The starting design is a 67-residue minibinder with three helices, set against an HD domain-containing protein from Pseudonocardiaceae. Every structure and binding outcome described here is computed, and none has been measured.

The target sequence: MARRIAQAGGLFTPADRELAEAAAVLHDVGYAPDVVASGFHPVDGARYLEEQGFPDRLCALVARHSCAHSEAALREVSADLARWEDEKTAVRDALWWADMTTTPDGGLTTVADRIEEIRERYGPDDLVTASIGQARPELAAAVERTEERLRAVGLGQVVK

The starting binder: GEKIDLKEFAKNSELYDDVQILFGKKEFNPDFTDEEAIKIYNDLVKKYGKEKLEKAMKFKAKYKKYI

Predicted starting complex, target first:
Amino acid sequence: MARRIAQAGGLFTPADRELAEAAAVLHDVGYAPDVVASGFHPVDGARYLEEQGFPDRLCALVARHSCAHSEAALREVSADLARWEDEKTAVRDALWWADMTTTPDGGLTTVADRIEEIRERYGPDDLVTASIGQARPELAAAVERTEERLRAVGLGQVVK
Amino acid sequence: GEKIDLKEFAKNSELYDDVQILFGKKEFNPDFTDEEAIKIYNDLVKKYGKEKLEKAMKFKAKYKKYI
């Protein structure tokens, strides 16, 4: 995942690349047993990183990663997410793209195949499966915008 | 500086990615053997040094479960 952000580095200023790479490394920190609070890992991670003194923008990218608002709605915790803005920038889109185009074991994939892998892993009745299905249009759009940006700057080979 | 932790994660993003990939292979690939894991670990020691690698592994092990 983080390697994909580095490959897309030509889309960003040095400061934005640094932020995107750190967010990629830290995005799932809310799953750590010592970090878990509400059980909603995007918010739990963001609160933990805020307590550790990380910049607010990094915390917001973690809180909002990979269309987290869809899962928040299903868990009825949208109020907990609301304090972190979804910046809707190339940085945010690239974070979603990197997450949704890599497999857990480091392979390359498409957003469609990644969503199907998630559905198979969690099963048809899981809240995560329902969430990723609702998020699909927004996830696919973020991926497409990132890939268009990569082609526009001559980095089209990264898409593959 | 105040951003040392941010810069450390960004600077070492490839290290954290290599650790995540190793953990993902162990978790999600039933054909991945202990011999292959040891070889990858030894290659990562050569690439990053044992101390740096093990620090990153301890950090990532806290949340390698991503369900």

On the binder's first helix, Leu6, Phe9 and Tyr16 cover a hydrophobic patch that includes target Ala22, Val25, Leu26, Phe54 and Leu58, while binder Glu14, Asp17 and Asp18 form salt bridges with target Arg3. The binder's third helix and tail run from target Val25 past Tyr31 to Tyr122.

Each candidate is made from the baseline, the best design so far, and compared with it. Residues belong to the binder unless identified as the target's.

## Positions 4 and 6

What do I4L and L6M do near the binder's N-terminus? They are predicted to strengthen binding, and both enter the baseline. Leu4 reaches target Phe54, whereas Ile4 had no steady partner. Met6 keeps the contacts of Leu6 and adds target Glu18 and Leu19. Fuller coverage of the hydrophobic patch may explain the gain, though neither mutation is tested alone.

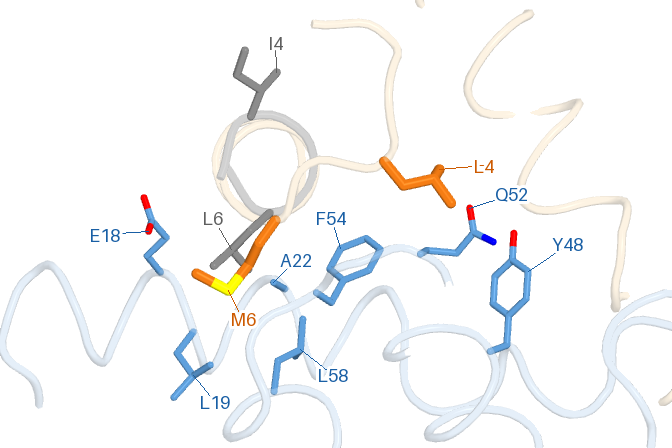
L6M and I4L, with old side chains in gray and new ones in orange, lie near target Leu19, Ala22 and Phe54 in blue. Each close-up shows one of several predicted models, with close polar atoms joined by dashes; a bond that most other predictions lack is treated as absent in the text.

## Two phenylalanines

How does the first helix take F9W and F28I? The modelled interaction gets weaker, so the baseline stays. Trp9 meets the same target residues as Phe9, and Ile28 adds target Asp105 beside Pro104. However, Leu4, Ser13 and Phe59 lose contacts, perhaps because the bulkier indole shifts how the binder sits.

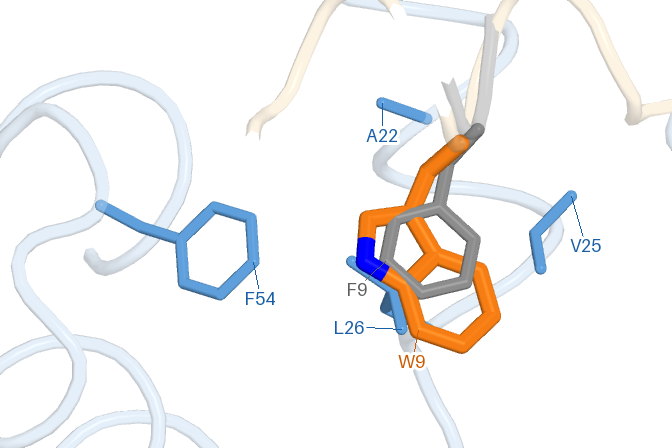
F9W is shown against target Ala22, Val25, Leu26 and Phe54.

## Around the hydrophobic patch

What follows from D5T, M6L, K7R and F59L? This candidate is predicted to weaken binding and is dropped. Thr5 stays peripheral and Arg7 gains a salt bridge to target Glu18, but Leu4 and Leu6 are out of contact with target Phe54. Leu59 also lacks the phenylalanine's contact with target Leu26. The new charge pair seemingly cannot repay the lost nonpolar contact.

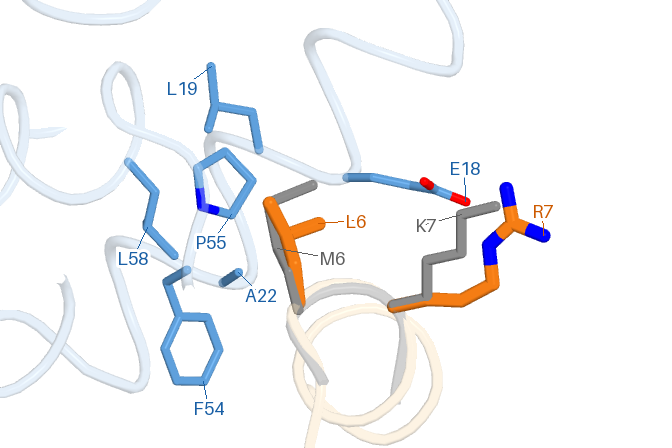
M6L and K7R appear with target Glu18, Leu19 and Phe54.

## Along the first helix

Where do A10P, E14D, D17L and F28Y lead? Predicted binding falls sharply, and the binder can no longer be placed reliably. In the baseline, which stays, Glu14 and Asp17 pair with target Arg3, and Asp17 hydrogen-bonds to the backbone of target Met1 and Ala2. Leucine's side chain can do neither, and proline tends to break helices, so several causes are plausible.

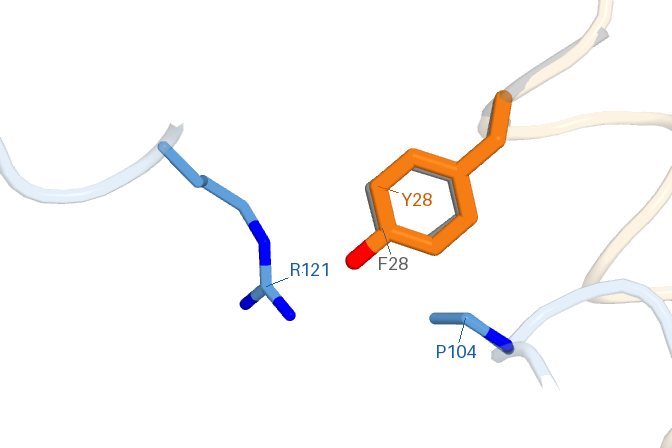
F28Y is laid onto the baseline pose beside target Pro104 and Arg121.

## Both ends of the chain

What if L4I and M6L restore the original residues alongside K60L and Y66F? The modelled interaction gets much weaker, and none is kept. Ile4 adds target Gln52, but Leu6 gives up target Glu18, Leu19 and Ala22. Leu60 cannot make lysine's hydrogen bond to the backbone of target Val25, and Phe66 in the tail trades target Tyr31 for Pro104. Either end could be responsible.

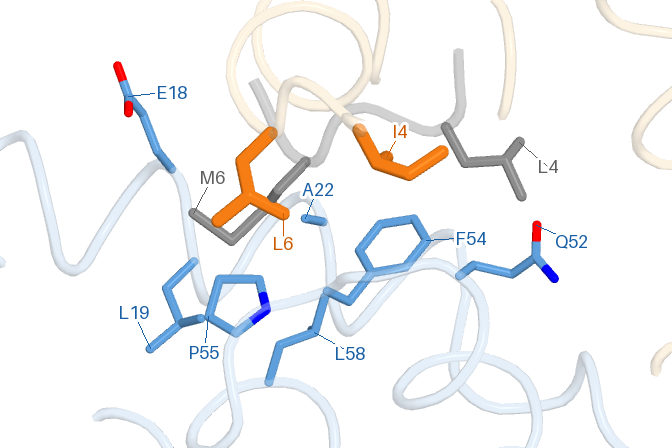
M6L and L4I are drawn with target Ala22, Gln52, Phe54 and Leu58.

## Positions 10, 14 and 18

How do A10F, E14K and D18A fare? They are predicted to weaken binding greatly, leaving no dependable pose, and are discarded. Ala10 lay against target Glu18, and both acids paired with target Arg3. Removing one negative charge and reversing the other probably makes this helix face less welcoming to that arginine, while the new ring may crowd the interface.

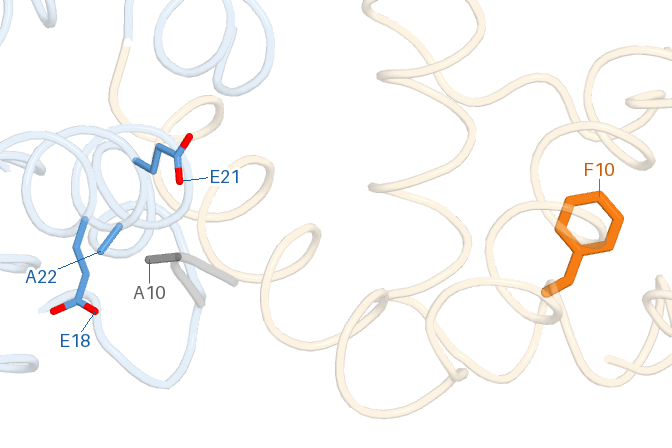
A10F is overlaid on the baseline pose near target Glu18, Glu21 and Ala22.

## A tyrosine and two arginines

What comes of F28Y, K62R and K65R? The modelled interaction gets stronger, and all three join the baseline. Tyr28 stays on target Pro104. Where Lys62 only grazed the surface, Arg62 forms a salt bridge with target Asp34 and a hydrogen bond with target Tyr48.

In the tail, Lys65 had no steady partner. Arg65 pairs with target Asp99, hydrogen-bonds to the backbone of target Asp99, Thr102 and Thr103, and rests against target Met1 and Pro104, despite the nearby positive charge of target Arg114. Arginine's flat guanidinium group donates hydrogen bonds in several directions, which likely suits both sites, although the credit cannot be divided.

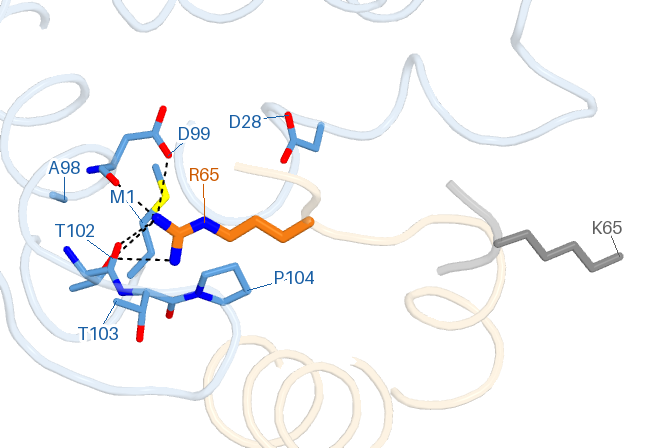
K65R is shown near target Asp99, Thr102, Thr103 and Pro104, with the old binder laid onto the new pose.

## Positions 16 and 65

What happens with Y16Q and R65V? Predicted binding drops steeply, no trustworthy pose emerges, and the baseline holds. Tyr16 covered target Val25, a job less suited to polar glutamine. Valine has neither the reach nor the charge for Arg65's network around target Asp99. Either loss could matter.

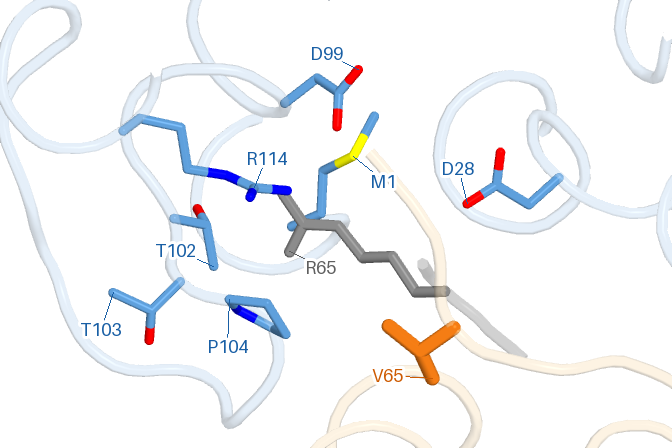
R65V appears among target Asp99, Thr102, Thr103 and Pro104.

## Two charged positions

How does the interface respond to D17A and R62E? The modelled interaction becomes far weaker, and both are set aside. Ala17 still touches target Arg3 but loses the salt bridge and the backbone hydrogen bonds to target Met1 and Ala2. Glu62 loses arginine's links to target Asp34 and Tyr48. Both sites appear to prefer side chains that complement the target's polar groups.

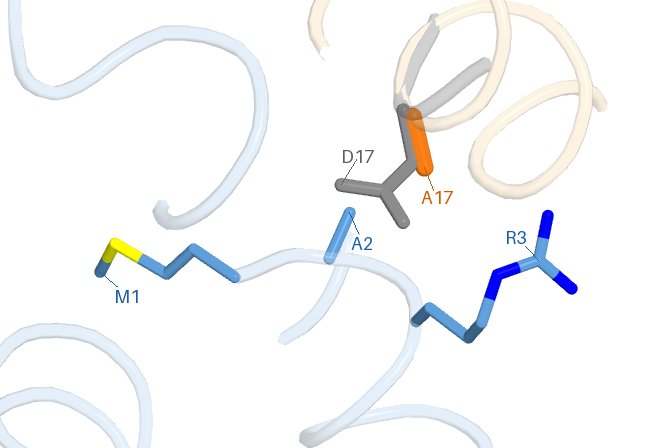
D17A is drawn beside target Met1, Ala2 and Arg3.

## Positions 7, 29 and 60

What is the effect of K7R, N29R and K60W? They are predicted to weaken binding severely and are not retained. Arg7 draws back from target Glu18, and Arg29, in a loop, only brushes target Asp105, as asparagine did. Trp60 loses the bond to target Val25 and finds no replacement. Gln20 and Arg62 also lose hydrogen bonds, suggesting a wider disturbance.

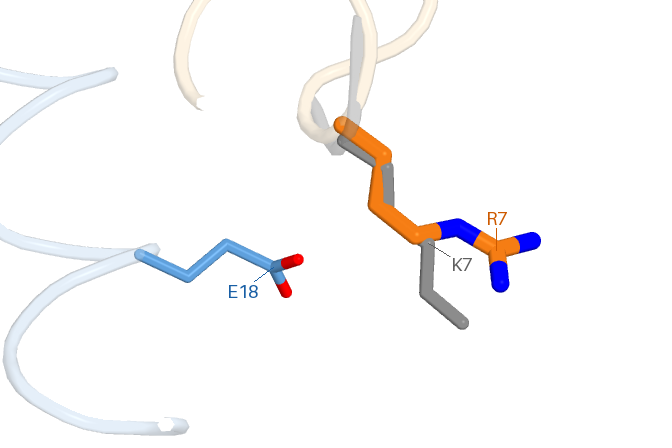
K7R is shown next to target Glu18.

## Positions 16, 17 and 62

Where do Y16R, D17S and R62Y take the design? Modelled binding is much weaker, with no reliable placement, so the baseline is unchanged. The old residues engaged target Val25, Arg3 and Asp34, respectively. Putting a charge beside the valine while removing both salt bridges is a plausible cause.

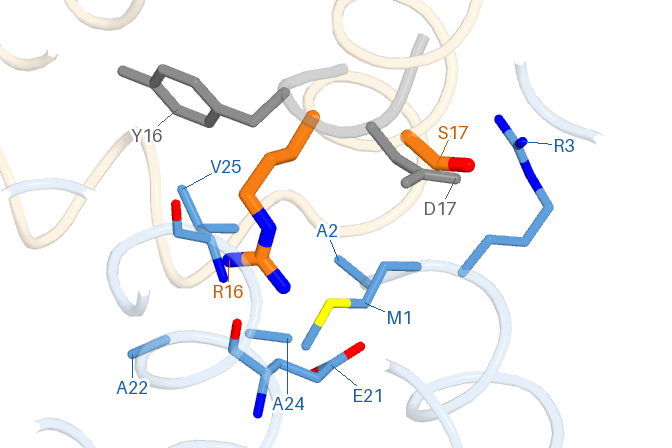
D17S and Y16R are laid onto the baseline pose near target Met1, Ala2, Arg3 and Val25.

## Beside target Val25

What do F9I and K60M bring? The pair is predicted to weaken binding and is left behind. Ile9 reaches the same target residues as Phe9, though it may cover them less fully than a ring. Met60 only skims target Val25, and the hydrogen bonds from positions 60 and 63 to that residue's backbone both disappear. This candidate alone cannot tell the two effects apart.

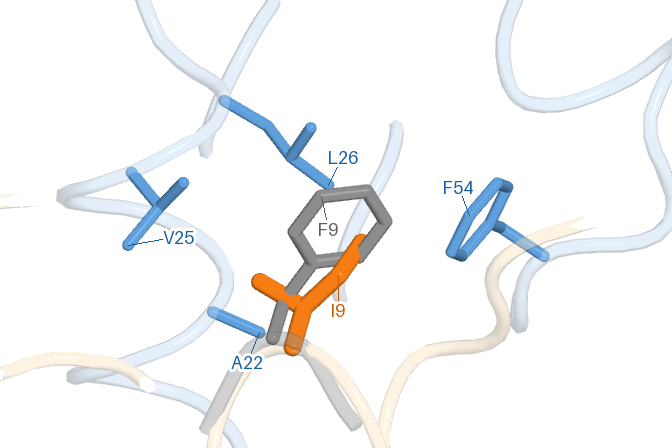
F9I sits by target Ala22, Val25, Leu26 and Phe54.

## Positions 9, 20 and 29

How do F9Y, Q20R and N29D play out? The modelled interaction gets weaker, and the baseline stands. Arg20 swaps a backbone hydrogen bond at target Pro104 for a salt bridge with target Asp28. Tyr9 loses target Ala22, and Asp29 lies near target Asp105. A hydroxyl on the nonpolar patch and repulsion between acids may both contribute.

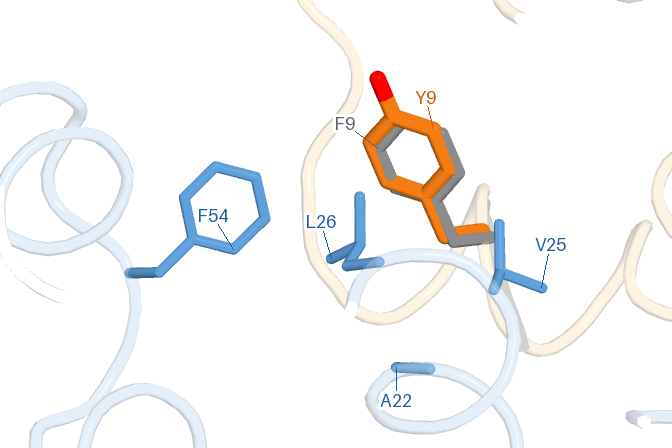
F9Y is pictured with target Ala22, Val25, Leu26 and Phe54.

## Positions 18, 29 and 64

What results from D18Y, N29I and K64I? Binding is predicted to be far weaker, and the candidate, which finds no convincing pose, is dropped. Tyr18 cannot keep aspartate's salt bridge to target Arg3, but the loop residues Asn29 and Lys64 had only glancing contacts. The old contacts do not readily explain so large a fall.

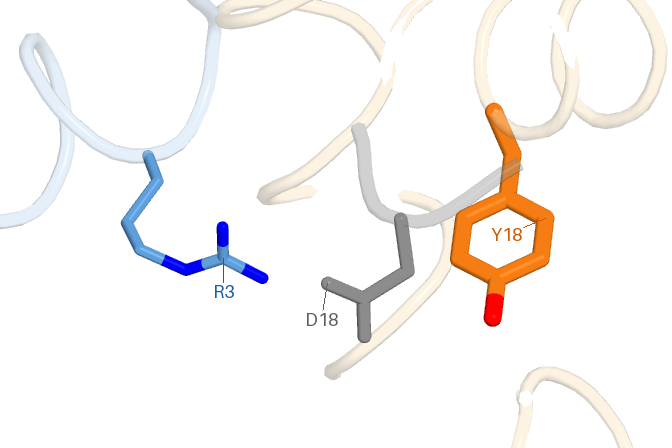
D18Y is superimposed on the baseline pose beside target Arg3.

## Two helices and the tail

What about S13I, F59W, R65N and I67Q? The modelled interaction weakens greatly, so none carries forward. Ile13 gains nonpolar contacts but loses serine's hydrogen bond to target Glu21, while Trp59 stays on target Leu26. Asn65 abandons the network around target Asp99, and Gln67 leaves target Ile118 and Val128. The loosened tail is a likely, though unisolated, cause.

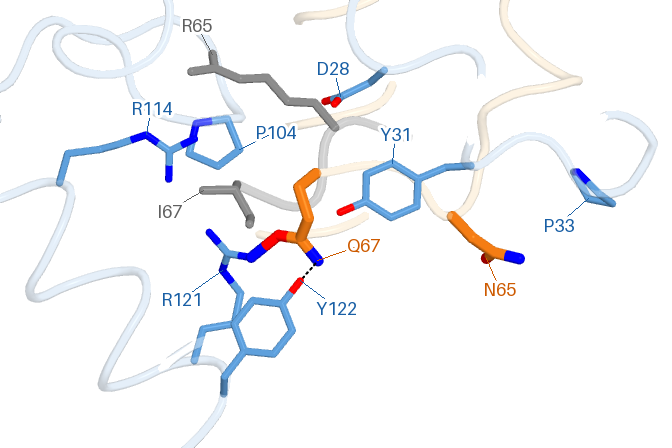
I67Q and R65N appear with target Tyr31, Pro104, Arg114 and Arg121.

## Two neighbouring pairs

How does the binder handle Y16W, D17Y, Y66V and I67V? Predicted binding is much weaker, the pose is unresolved, and the baseline remains. Bulky rings now occupy positions that faced target Val25 and Arg3, and Asp17's carboxylate is gone. The valines shorten side chains that met target Tyr31, Ile118 and Val128. Any of these could contribute.

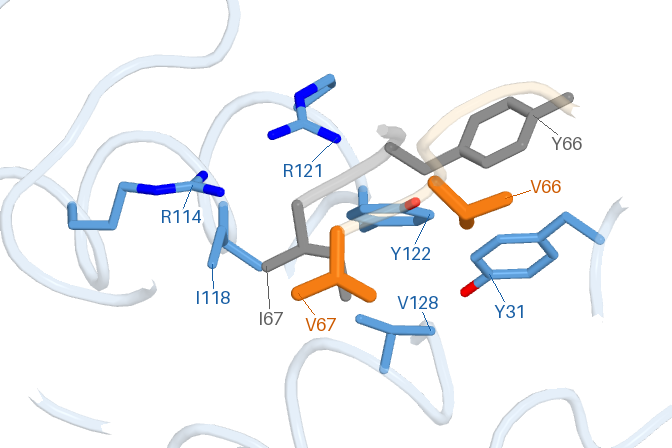
I67V and Y66V are shown near target Tyr31, Ile118, Tyr122 and Val128.

## Positions 1 and 59

What changes with G1H and F59V? They are predicted to weaken binding and are not adopted. Position 1 makes no lasting contact either way, while Val59 loses target Leu26. Leucine lost the same contact earlier, which suggests that spanning this gap takes a larger side chain.

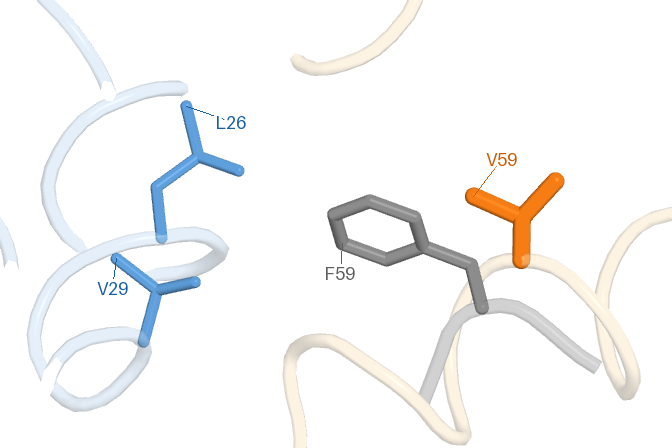
F59V is drawn with target Leu26 and Val29.

## Position 10 and the tail

Where do A10H, Y63M, K64Y and Y66K leave things? The modelled interaction is weaker, and the baseline is kept. His10 still meets target Glu18, and Tyr64 has no steady partner. Met63 loses the ring's contacts with target Tyr31 and Ala32, while Lys66 brings a positive charge near target Arg114. Reduced coverage and repulsion are both plausible costs.

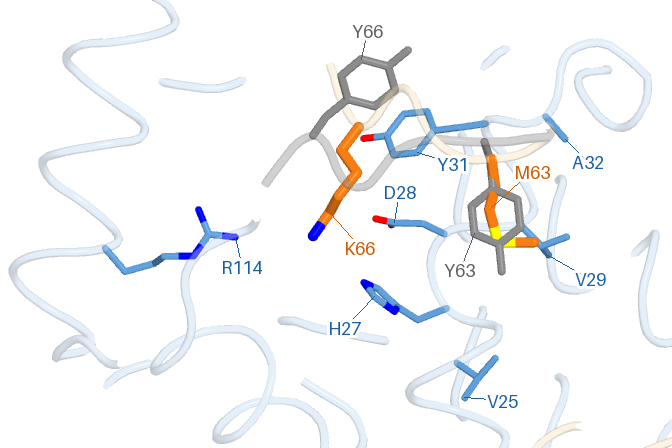
Y63M and Y66K lie near target Asp28, Tyr31, Ala32 and Arg114.

## Positions 10, 18, 60 and 63

What do A10S, D18E, K60M and Y63F do together? They are predicted to strengthen binding, and this candidate becomes the baseline. Ser10 stays against target Glu18, and Phe63 keeps the ring's contacts with target Asp28, Val29, Tyr31 and Ala32. Leu4 now settles against target Tyr48, Gln52 and Phe54.

Yet positions 17 and 18 lose their salt bridges to target Arg3, and positions 60 and 63 lose their hydrogen bonds to target Val25. Polar groups must shed water to make such bonds, so these may have been worth little, but the contacts do not fully explain the gain. K60M's presence here hints that F9I was the liability in their earlier pairing.

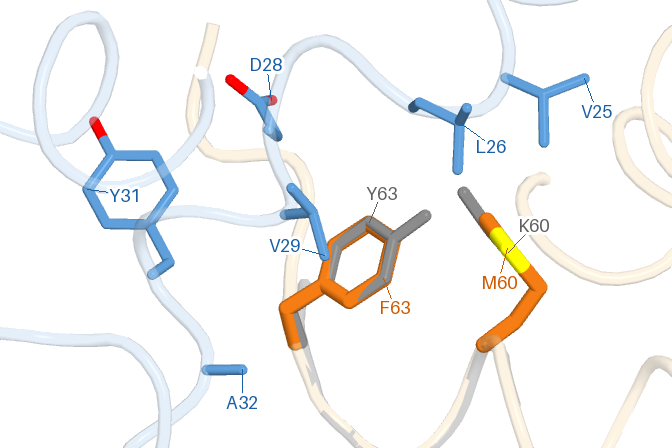
Y63F and K60M are shown with target Val25, Asp28, Val29, Tyr31 and Ala32.

## What this target favors

That last candidate is the best overall, with far stronger predicted binding than the start. It carries I4L, L6M, A10S, D18E, F28Y, K60M, K62R, Y63F and K65R.

Its sequence: GEKLDMKEFSKNSELYDEVQILFGKKEYNPDFTDEEAIKIYNDLVKKYGKEKLEKAMKFMARFKRYI

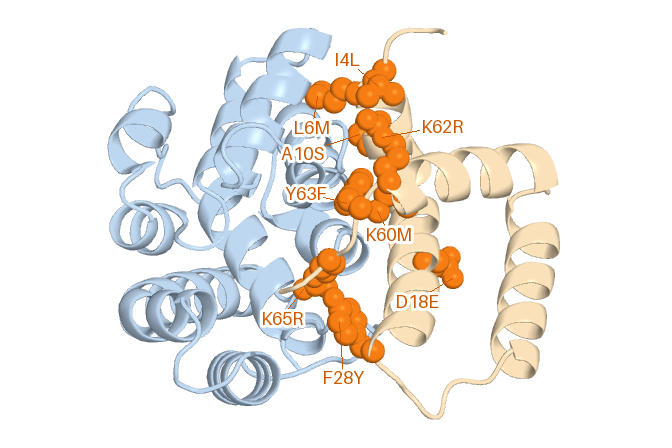
The whole final complex shows the target in pale blue and the binder in pale orange, with side chains that differ from the start as orange spheres.

Because mutations always come in groups, preferences at single positions are inferences. The predictions favor broad nonpolar coverage of the patch around target Val25, Leu26 and Phe54, supplied by Leu4, flexible Met6, and the rings of Phe9, Tyr16 and Phe59. In the tail they favor rings at 63 and 66 beside target Tyr31, and hydrophobic Ile67 against target Ile118.

Around that patch, they favor well-matched polar groups: Asp17 at the backbone of target Met1 and Ala2, Arg62 at target Asp34 and Tyr48, and Arg65 at target Asp99 and the adjoining loop. Hydrogen bonds to target Val25 appear dispensable. The predictions argue against replacing those three polar residues, stripping the acids that face target Arg3, shrinking the interface rings, putting proline in the first helix, or adding like charges beside target Asp105 and Arg114.